# Fitting an antibody to the strands of a phage adapter protein

An exposed protein strand poses a mixed chemical problem: its backbone offers hydrogen bonds, while nonpolar and charged side chains lie close together and call for different partners. The site examined here, on a phage head-tail adapter protein from Lactobacillales, combined such strands with loops bearing prolines and acidic residues. The binder was an antibody Fv. All structures and binding changes were computed predictions, not observations.

Target sequence: MALSRTGKLNRRIVFKKRDGYETGPNGTKIPKYKPVLNPWFAYKQKFLSEVKGEDAAYKNTVNIVIRQKQREEIQPDWIAEIKGVEYNIMEINPDVENEDFMLLILKAVS

Starting design: VH: QVQLQESGPGLVKPSETLSLTCTVSGFSVSSHFWHWVRQAPGKGLEWLGVINGGGRTNYNTPFTSRLTISVDTSKNQFSLKLSSVTAADTAVYYCARGYYGYFDHWGQGTLVTVSS VL: EIVLTQSPDFQSVTPKEKVTITCRASQSVSKRLHWYQQKPDQSPKLLIKHASQSVSGIPSRFSGSGSGTDFTLTINSLEAEDAATYYCQQSNFLLYTFGQGTKLEIK

Predicted structure:
């Protein structure tokens, strides 16, 4: 998967939705998630203001692009996983200039 | 039909906490994004923050130390708490539903006055 | 912070005229710019989404255009009921912002 960042979807992301609870080591309930979608994605460059560490809202965030058409509509309460790192979905936006794609802003679960 | 309704005290004393609840009907709060927007008398609209159905929040920079937004999926509600209020926090507070960046449904608004 | 500057702040207009309101962003917001109408003592109402996309239930006399930093809301044949304050709002960045508003009055 050696594609340029100029618009080809060349990486995999897993979206997971809530699927009940499981019991943790101390008897606490831990949310359980199951995979729903595994589309191709590409990173999208941030603006300079998004990269600076002065705005806490953008700390540990990534912008990604996926195909607009999916088997299920991506829900804001799903989580995403890239290379073992989990992310909350902070924004879901259509790409109005290229309606084949949509933009997501993801924030790493710390 | 989606409807949003703000509720809470209309008068809050300075230095105390402003607390509001938005009740959502006709749609699940666990979907979409849920926002708070306010408008001081005679002034424009000010975005305060957002919560998703999973409980993740994002707050406008001036409010990061004072604002808490929470969601209660069992009651289909989301809430706002703004601590250490002053007269500058007197405003009409709106809750709104967001998706794809715009607000397609708004509550009717509730005036909160901060006064001694 | 992305600043949205509307022009004019206030305009007194005659019915049936064409009215143009502008919104300029301090940085590009692509087409993630939306327009709202707010009548006195009412909640805002969505008019135009994503710069130029129509909204169900909104009269066709309302239209929008623009991309990047410069955006326009147009009312092709103003009606008396269009007297209101109009706001632009951007969603290109995680911290949403509104323009300062444009108040339209009917002569």
């Amino acid at each position: 998967m050696a594609l340029s960042r100029t618009g080809k979807l060349n990486r995999r992301i897993v979206f997971k939705k809530r699927d009940g609870y499981e019991t943790g080591p101390n008897g606490t309930k831990i949310p359980k998630y199951k995979p729903v979608l595994n589309p191709w994605f590409a990173y999208k460059q941030k603006f300079l203001s998004e990269v600076k560490g002065e705005d806490a809202a953008y700390k540990n965030t990534v912008n990604i692009v996926i195909r607009q058409k999916q088997r299920e509509e991506i829900q804001p309460d799903w989580i995403a996983e890239i290379k073992g790192v989990e992310y909350n979905i902070m924004e879901i936006n259509p790409d109005v200039e290229n309606e084949d794609f949509m933009l997501l802003i993801l924030k790493a679960v710390s | 039909q989606v409807q949003l309704q703000e509720s809470g005290p209309g008068l809050v004393k300075p230095s105390e906490t402003l607390s509001l609840t938005c009740t959502v009907s006709g749609f699940s709060v666990s979907s979409h994004f849920w926002h708070w927007v306010r408008q001081a008398p005679g002034k424009g609209l000010e975005w305060l923050g957002v919560i998703n159905g999973g409980g993740r929040t994002n707050y406008n920079t001036p409010f990061t130390s004072r604002l808490t937004i929470s969601v209660d999926t069992s009651k289909n509600q989301f809430s706002l708490k703004l601590s250490s209020v002053t007269a500058a926090d007197t405003a009409v507070y709106y809750c709104a539903r967001g998706y794809y960046g715009y607000f397609d449904h708004w509550g009717q608004g509730t005036l909160v006055t901060v006064s001694s | 912070e992305i600043v949205l500057t509307q022009s004019p702040d206030f305009q007194s207009v005659t019915p049936k005229e064409k009215v143009t309101i502008t919104c300029r962003a301090s940085q590009s917001v692509s087409k993630r710019l939306h327009w709202y109408q707010q009548k006195p003592d009412q909640s805002p109402k969505l008019l135009i989404k994503h710069a130029s996309q129509s909204v169900s239930g909104i009269p066709s006399r309302f239209s929008g255009s623009g991309s990047g930093t410069d955006f326009t809301l147009t009312i092709n044949s103003l009606e008396a009921e269009d007297a209101a304050t109009y706001y632009c709002q951007q969603s290109n960045f995680l911290l949403y912002t509104f323009g300062q508003g444009t108040k339209l009055e009917i002569k």

Residues were numbered sequentially along each chain. Initially, heavy-chain F33 lay against target P76, M90, E91 and I92, and heavy-chain N52 hydrogen-bonded to the backbone of target P76 and I89. The light chain reached target Y58, V96 and I105, among others. In each round, a script applied one or more swaps to the working design, the best found up to that point.

## 1. Heavy-chain R56G

Heavy-chain R56G gave a predicted gain and was carried forward. The CDR-H2 arginine had rested against target N88, whereas glycine only grazed N88 and M90. Nearby, heavy-chain N58 and the T57 backbone formed hydrogen bonds to target K107, and heavy-chain F33 reached target I89, although light-chain L94 lost its backbone bond to target Y58. Removing a long, positive side chain may have let the loop settle beside the target lysine.

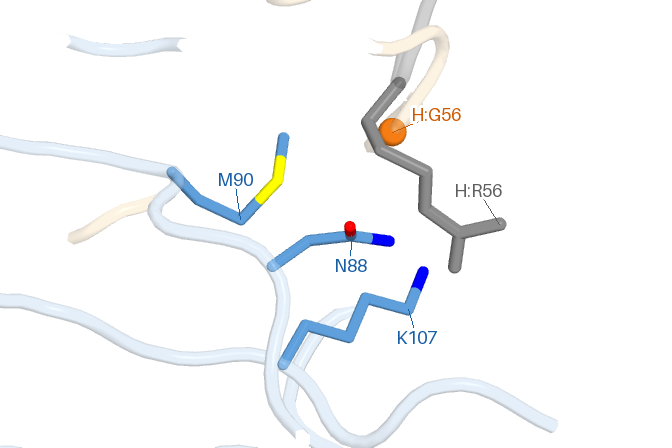
Heavy-chain R56G near target N88, M90 and K107, with the old side chain in gray, the new residue in orange and the target residues in blue. Throughout, dashed lines are the polar contacts of just the one model drawn; the description keeps to bonds found in a majority of the models.

## 2. Heavy-chain F33R

With heavy-chain F33R, the modelled interface deteriorated sharply. The CDR-H1 phenylalanine had covered target P76 and the strand from I89 to I92, and the variant could not be placed reliably. Although arginine might in principle pair with target E91, a flexible, charged chain was probably a poor substitute for a flat ring on this largely nonpolar patch.

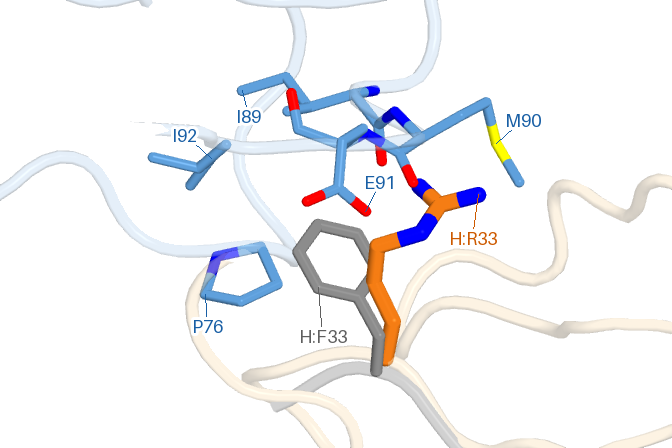
Heavy-chain F33R, overlaid on the earlier design's pose, with target P76 and I89 to I92.

## 3. Heavy-chain Y100G + light-chain Y96F

Heavy-chain Y100G + light-chain Y96F produced a better predicted binder, which became the working design. In CDR-H3, glycine gave up tyrosine's hydrogen bond to target E73 and its packing on I92 and P94, but kept the backbone bond with I92 and added one to E91. In CDR-L3, phenylalanine still lay against target E91 without the hydroxyl bond. The glutamate thus exchanged a side-chain partner for a backbone one, perhaps allowing a closer fit. Neither swap was tested alone.

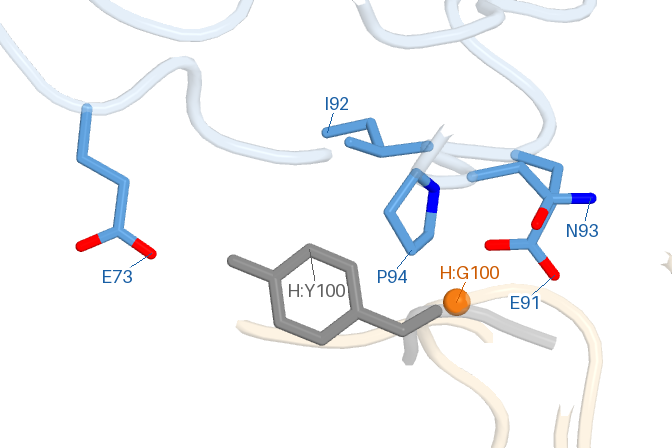
Heavy-chain Y100G beside target E73 and E91 to P94.

## 4. Heavy-chain G56H + light-chain H50V

Together, heavy-chain G56H + light-chain H50V were expected to hurt. The new histidine packed against target N88 and hydrogen-bonded to it, while the CDR-L2 valine retained target V96 but lost P94. The cost could have come from that lost contact, from renewed bulk at heavy-chain position 56, or from both.

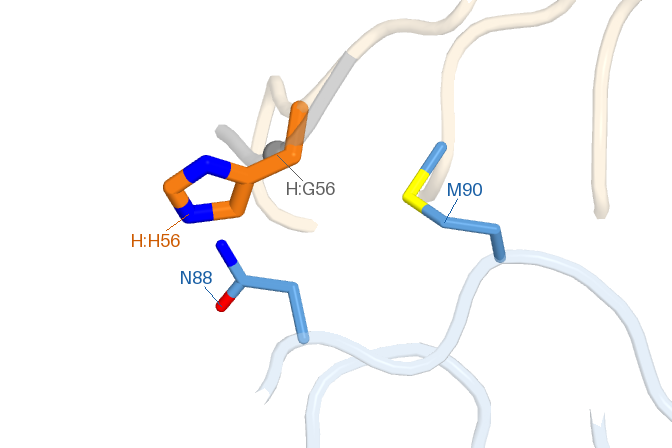
Heavy-chain G56H with target N88 and M90.

## 5. Heavy-chain F33K + N58Q

A large predicted loss followed heavy-chain F33K + N58Q. No dependable pose emerged, so the new contacts were unknown. Lysine removed the ring over target P76 and I89 to I92, while glutamine lengthened the amide side chain that had bonded to target K107. Round 2 made the lost ring the likelier cause.

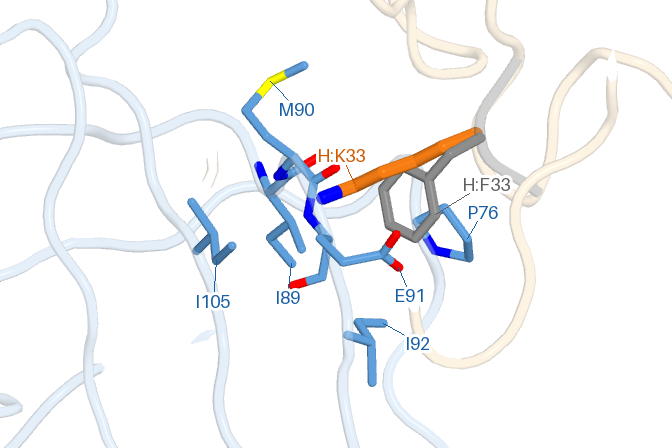
Heavy-chain F33K, superimposed on the earlier pose, near target P76, I89 to I92 and I105.

## 6. Heavy-chain N52F + light-chain R32F + S91R + F96M

Heavy-chain N52F with light-chain R32F + S91R + F96M made a much poorer predicted binder, whose placement was uncertain. Phenylalanine could not reproduce the bonds from heavy-chain N52 to the target backbone. Light-chain R32 had touched target L103, light-chain F96 had covered target E91, and light-chain S91 had skimmed target N93 and I105, where arginine may have been too large. These effects could not be separated.

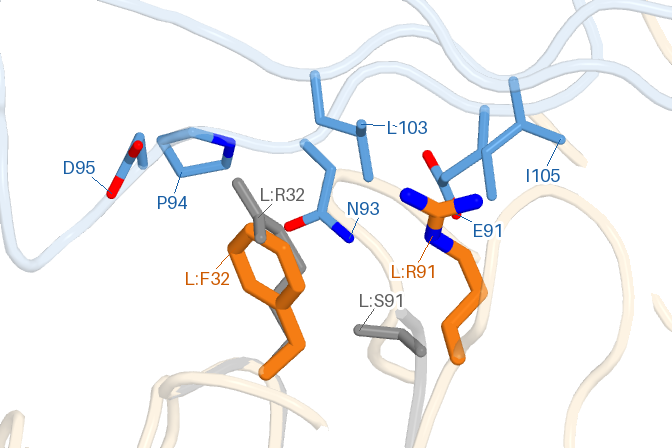
Light-chain R32F + S91R, laid onto the earlier pose, near target E91, N93, L103 and I105.

## 7. Light-chain R32P + A51V

Light-chain R32P + A51V left predicted binding about the same, and the pair was not retained. Proline in CDR-L1 removed a positive charge near target K44, but also surrendered packing on L103 and only brushed N93. Relief of repulsion may have offset the lost contact. Light-chain position 51 had no consistent target contact with either residue.

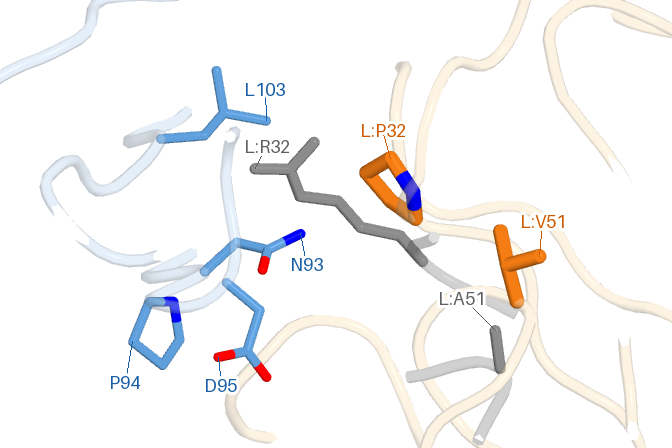
Light-chain R32P + A51V with target N93, P94, D95 and L103.

## 8. Heavy-chain N52L

On its own, heavy-chain N52L was expected to hurt badly. Leucine resembles asparagine in size but lacks the amide that had bonded to the backbone of target P76 and I89. The variant had no reliable pose; a plausible inference was that it left those polar backbone groups without a partner.

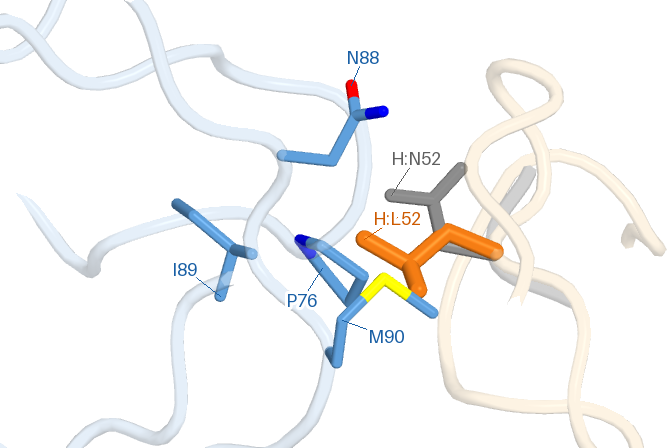
Heavy-chain N52L, overlaid on the earlier pose, beside target P76, N88, I89 and M90.

## 9. Heavy-chain S30H + light-chain S91T

Neither a predicted gain nor a loss came of heavy-chain S30H + light-chain S91T, so the working design stood. Histidine hydrogen-bonded to target D77, which serine had scarcely reached. The light-chain threonine kept a faint contact with target I105 and lost one with N93. The added bond may have offered little over the aspartate's interactions with water.

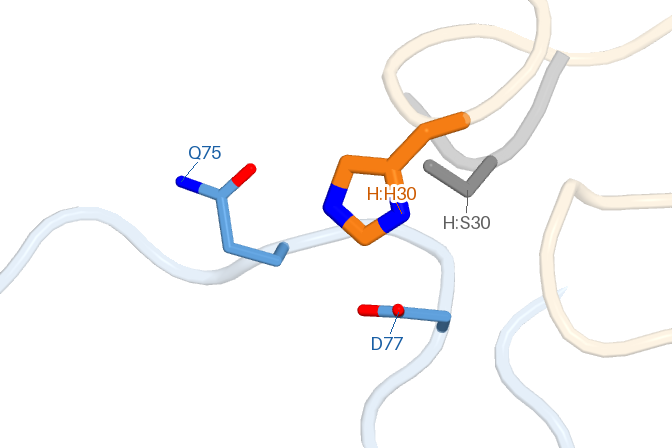
Heavy-chain S30H near target Q75 and D77.

## 10. Light-chain A51V

Light-chain A51V alone made no appreciable difference to predicted binding and was set aside. Neither alanine nor valine engaged the target steadily from this CDR-L2 position. A contact appeared elsewhere, between light-chain Q27 and target F47, without evident benefit.

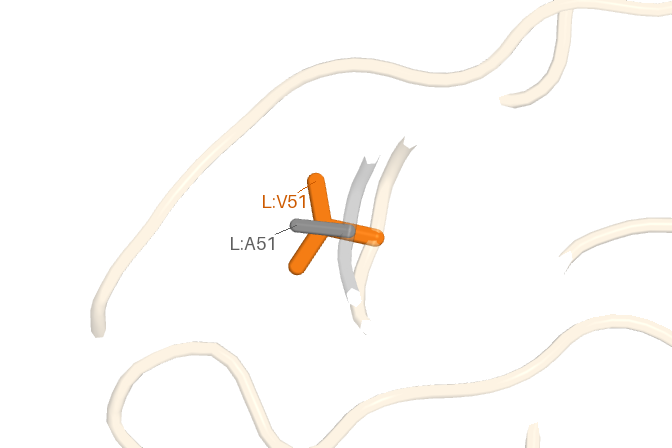
Light-chain A51V, with no target residue close enough to be drawn.

## 11. Light-chain N92H + L94W

The modelled interface deteriorated with light-chain N92H + L94W. In CDR-L3, histidine preserved the backbone bond to target N63. Tryptophan kept leucine's contact with target I105 but traded M90 for Y58 and T61, and heavy-chain T57 lost its backbone bond to target K107. The larger ring may have disturbed the neighbouring heavy-chain loop, although its effect was not isolated.

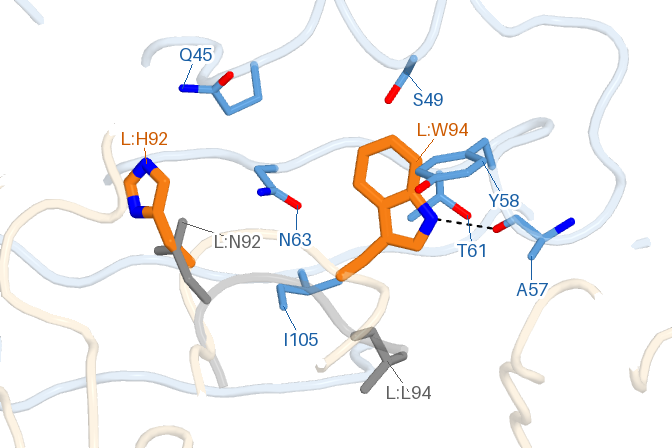
Light-chain N92H + L94W among target residues including Y58, T61, N63 and I105.

## 12. Heavy-chain G100D + G101Y + light-chain N92G + F96L

Heavy-chain G100D + G101Y with light-chain N92G + F96L brought a large predicted loss and no trustworthy pose. Both CDR-H3 glycines had bonded through their backbones to target E91, which light-chain F96 also touched, while the light-chain N92 backbone had bonded to target N63. Placing a like charge and a bulky ring near the glutamate plausibly disrupted this arrangement.

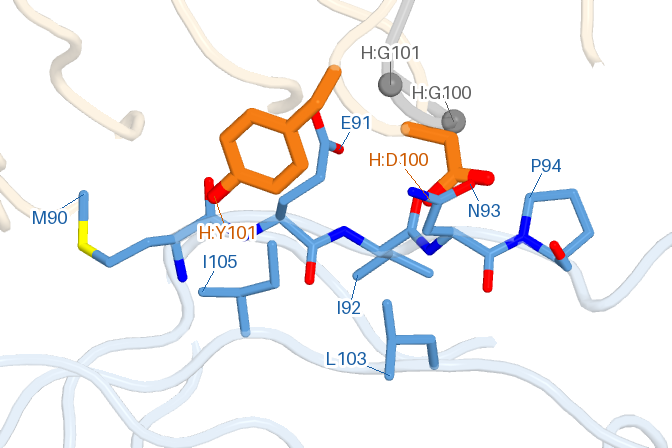
Heavy-chain G100D + G101Y, superimposed on the earlier pose, with target M90 to P94, L103 and I105.

## 13. Heavy-chain V50Y

Heavy-chain V50Y yielded a far poorer predicted binder. Valine had made only slight contact with target M90; tyrosine bonded to its backbone, and heavy-chain N58 and Y99 also gained contacts. However, target I89 lost both its packing with heavy-chain F33 and its bond to heavy-chain N52, and heavy-chain T57 released target K107. The large ring probably displaced interactions worth more than those it created.

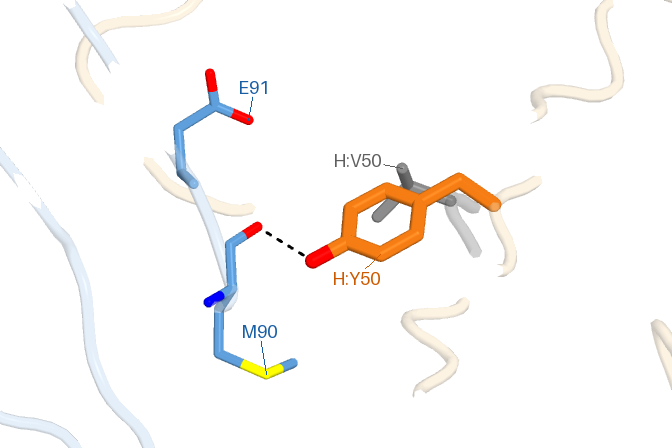
Heavy-chain V50Y beside target M90 and E91.

## 14. Heavy-chain F33H + Y99F + G100M + light-chain F93V

Heavy-chain F33H + Y99F + G100M with light-chain F93V was expected to hurt severely. The complex could not be modelled with confidence. Histidine put a smaller, more polar ring at the position facing target P76 and I89 to I92, and methionine added bulk where glycine had approached the strand. Either could have contributed, as could changes to the contacts of heavy-chain Y99 with target I92 and light-chain F93 with target K46.

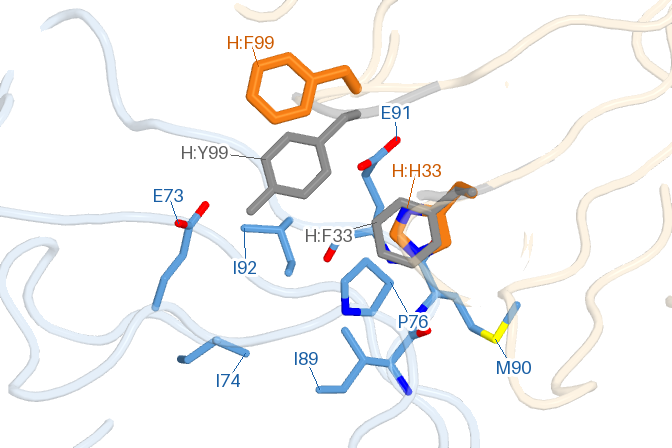
Heavy-chain F33H + Y99F, laid onto the earlier pose, near target E73, I74, P76 and I89 to I92.

## 15. Heavy-chain S30R + H32I + F33N + light-chain K31T

The modelled interface deteriorated greatly under heavy-chain S30R + H32I + F33N with light-chain K31T. Heavy-chain S30 and H32 had been marginal contacts near target P76, while light-chain K31 had lain against target V96 and E97. With no credible pose, the cause remained open, though losing the heavy-chain F33 ring was again a reasonable suspect.

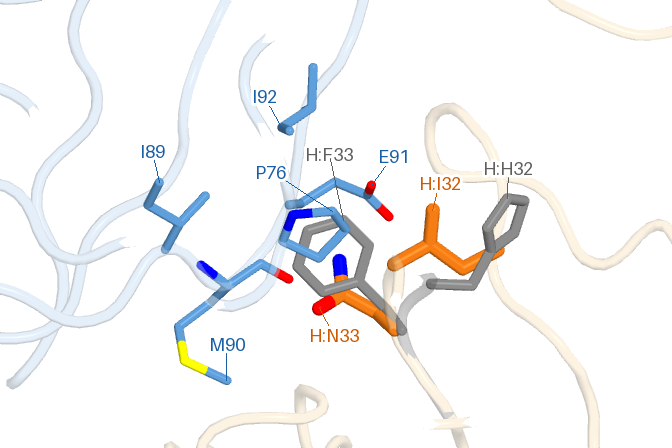
Heavy-chain H32I + F33N, overlaid on the earlier pose, with target P76 and I89 to I92.

## 16. Heavy-chain F33Y + V50I + N58L + G100A

Heavy-chain F33Y + V50I + N58L + G100A resulted in a predicted loss. Tyrosine bonded to the backbone of target I89 but no longer covered I92, and isoleucine packed against target M90. Leucine forfeited the hydrogen bond to target K107, while alanine touched target P94 but lacked glycine's backbone bonds to E91 and I92. The new contacts apparently did not repay those lost.

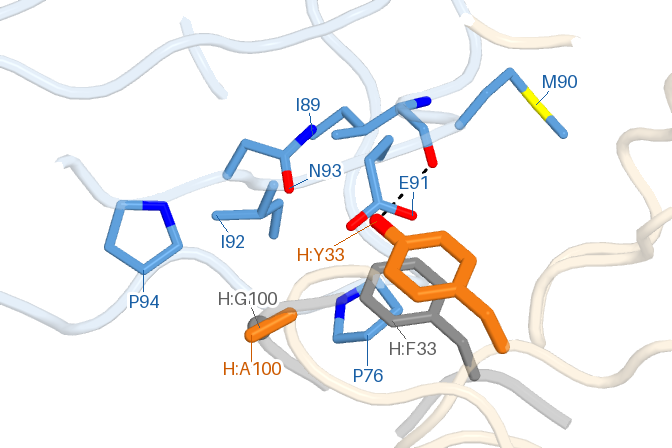
Heavy-chain F33Y + G100A beside target P76 and I89 to P94.

## 17. Heavy-chain N58F + G98K + light-chain R32P + A51V

The modelled interface improved with heavy-chain N58F + G98K and light-chain R32P + A51V, and all four entered the working design. Where the CDR-H3 glycine had made no lasting contact, lysine packed against target E91 and formed a salt bridge with it. Phenylalanine gave up asparagine's hydrogen bond to target K107 but lay against both K107 and T61. Proline met target N93 in place of L103 and removed the like charge near K44, while valine remained out of contact.

Elsewhere, light-chain K31 formed a salt bridge with target E97, although heavy-chain G100 lost its backbone bonds and heavy-chain Y99 left target I92. Because the light-chain pair had been neutral in round 7, the heavy-chain swaps probably mattered, but their separate shares and any cooperation with the light chain were unresolved.

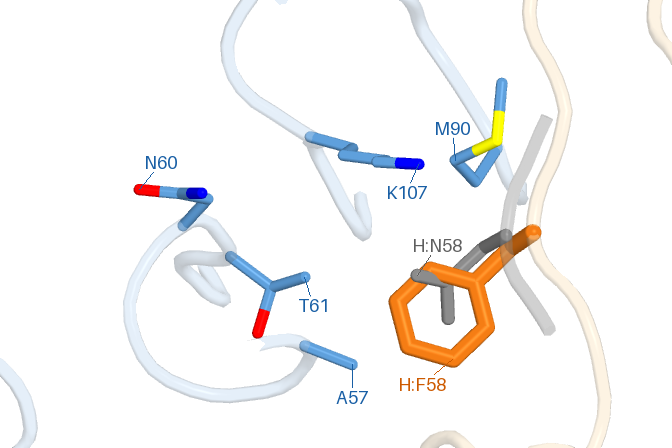
Heavy-chain N58F with target A57, N60, T61, M90 and K107.

## 18. Heavy-chain F33Y

Heavy-chain F33Y alone made a poorer predicted binder. Tyrosine retained all of phenylalanine's packing partners and bonded to the backbone of target I89. Light-chain L94 regained its backbone bond to target Y58, while heavy-chain N52 lost contact with target M90. These contacts did not readily explain the result; stripping water from the hydroxyl may have cost more than its bond returned.

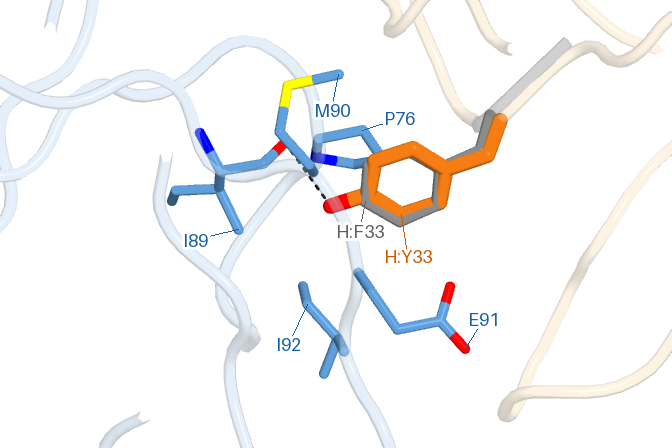
Heavy-chain F33Y against target P76 and I89 to I92.

## The resulting design and the preferences of the site

The best design came from round 17 and was a far better predicted binder than the start, with a confidently modelled interface. It carried heavy-chain R56G + N58F + G98K + Y100G and light-chain R32P + A51V + Y96F.

Final design: VH: QVQLQESGPGLVKPSETLSLTCTVSGFSVSSHFWHWVRQAPGKGLEWLGVINGGGGTFYNTPFTSRLTISVDTSKNQFSLKLSSVTAADTAVYYCARKYGGYFDHWGQGTLVTVSS VL: EIVLTQSPDFQSVTPKEKVTITCRASQSVSKPLHWYQQKPDQSPKLLIKHVSQSVSGIPSRFSGSGSGTDFTLTINSLEAEDAATYYCQQSNFLLFTFGQGTKLEIK

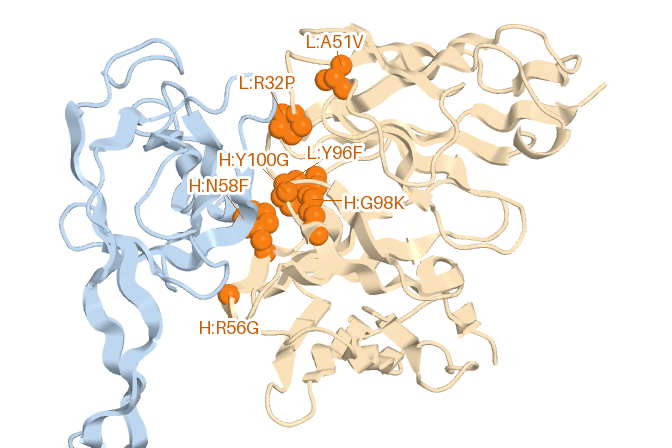
The whole final complex, with the target in pale blue, the binder in pale orange and the side chains that differ from the start as orange spheres.

The predictions most clearly favored two heavy-chain anchors: a nonpolar phenyl ring at position 33, over target P76 and I89 to I92, and an asparagine at position 52, bonded to the backbone of target P76 and I89. Every variant that altered either fared worse, even when it added only a hydroxyl. Around them, single swaps favored glycine over arginine at heavy-chain position 56 and compact valine over tyrosine at heavy-chain position 50.

Combined swaps gave less direct support for a heavy-chain lysine at 98 opposite target E91, a heavy-chain phenylalanine at 58 against target T61 and K107, and a heavy-chain glycine at 100. The same held for light-chain F96 against target E91 and I105, and light-chain P32 against target N93. Light-chain K31, H50 and L94 completed the modelled interface, meeting target E97, the P94 and V96 patch, and I105, respectively.

The predictions argued against charge or added polarity at heavy-chain position 33, nonpolar residues at heavy-chain position 52, and a large ring at heavy-chain position 50 or, less certainly, light-chain position 94. They favored preserving the fit along the target strand over collecting extra hydrogen bonds.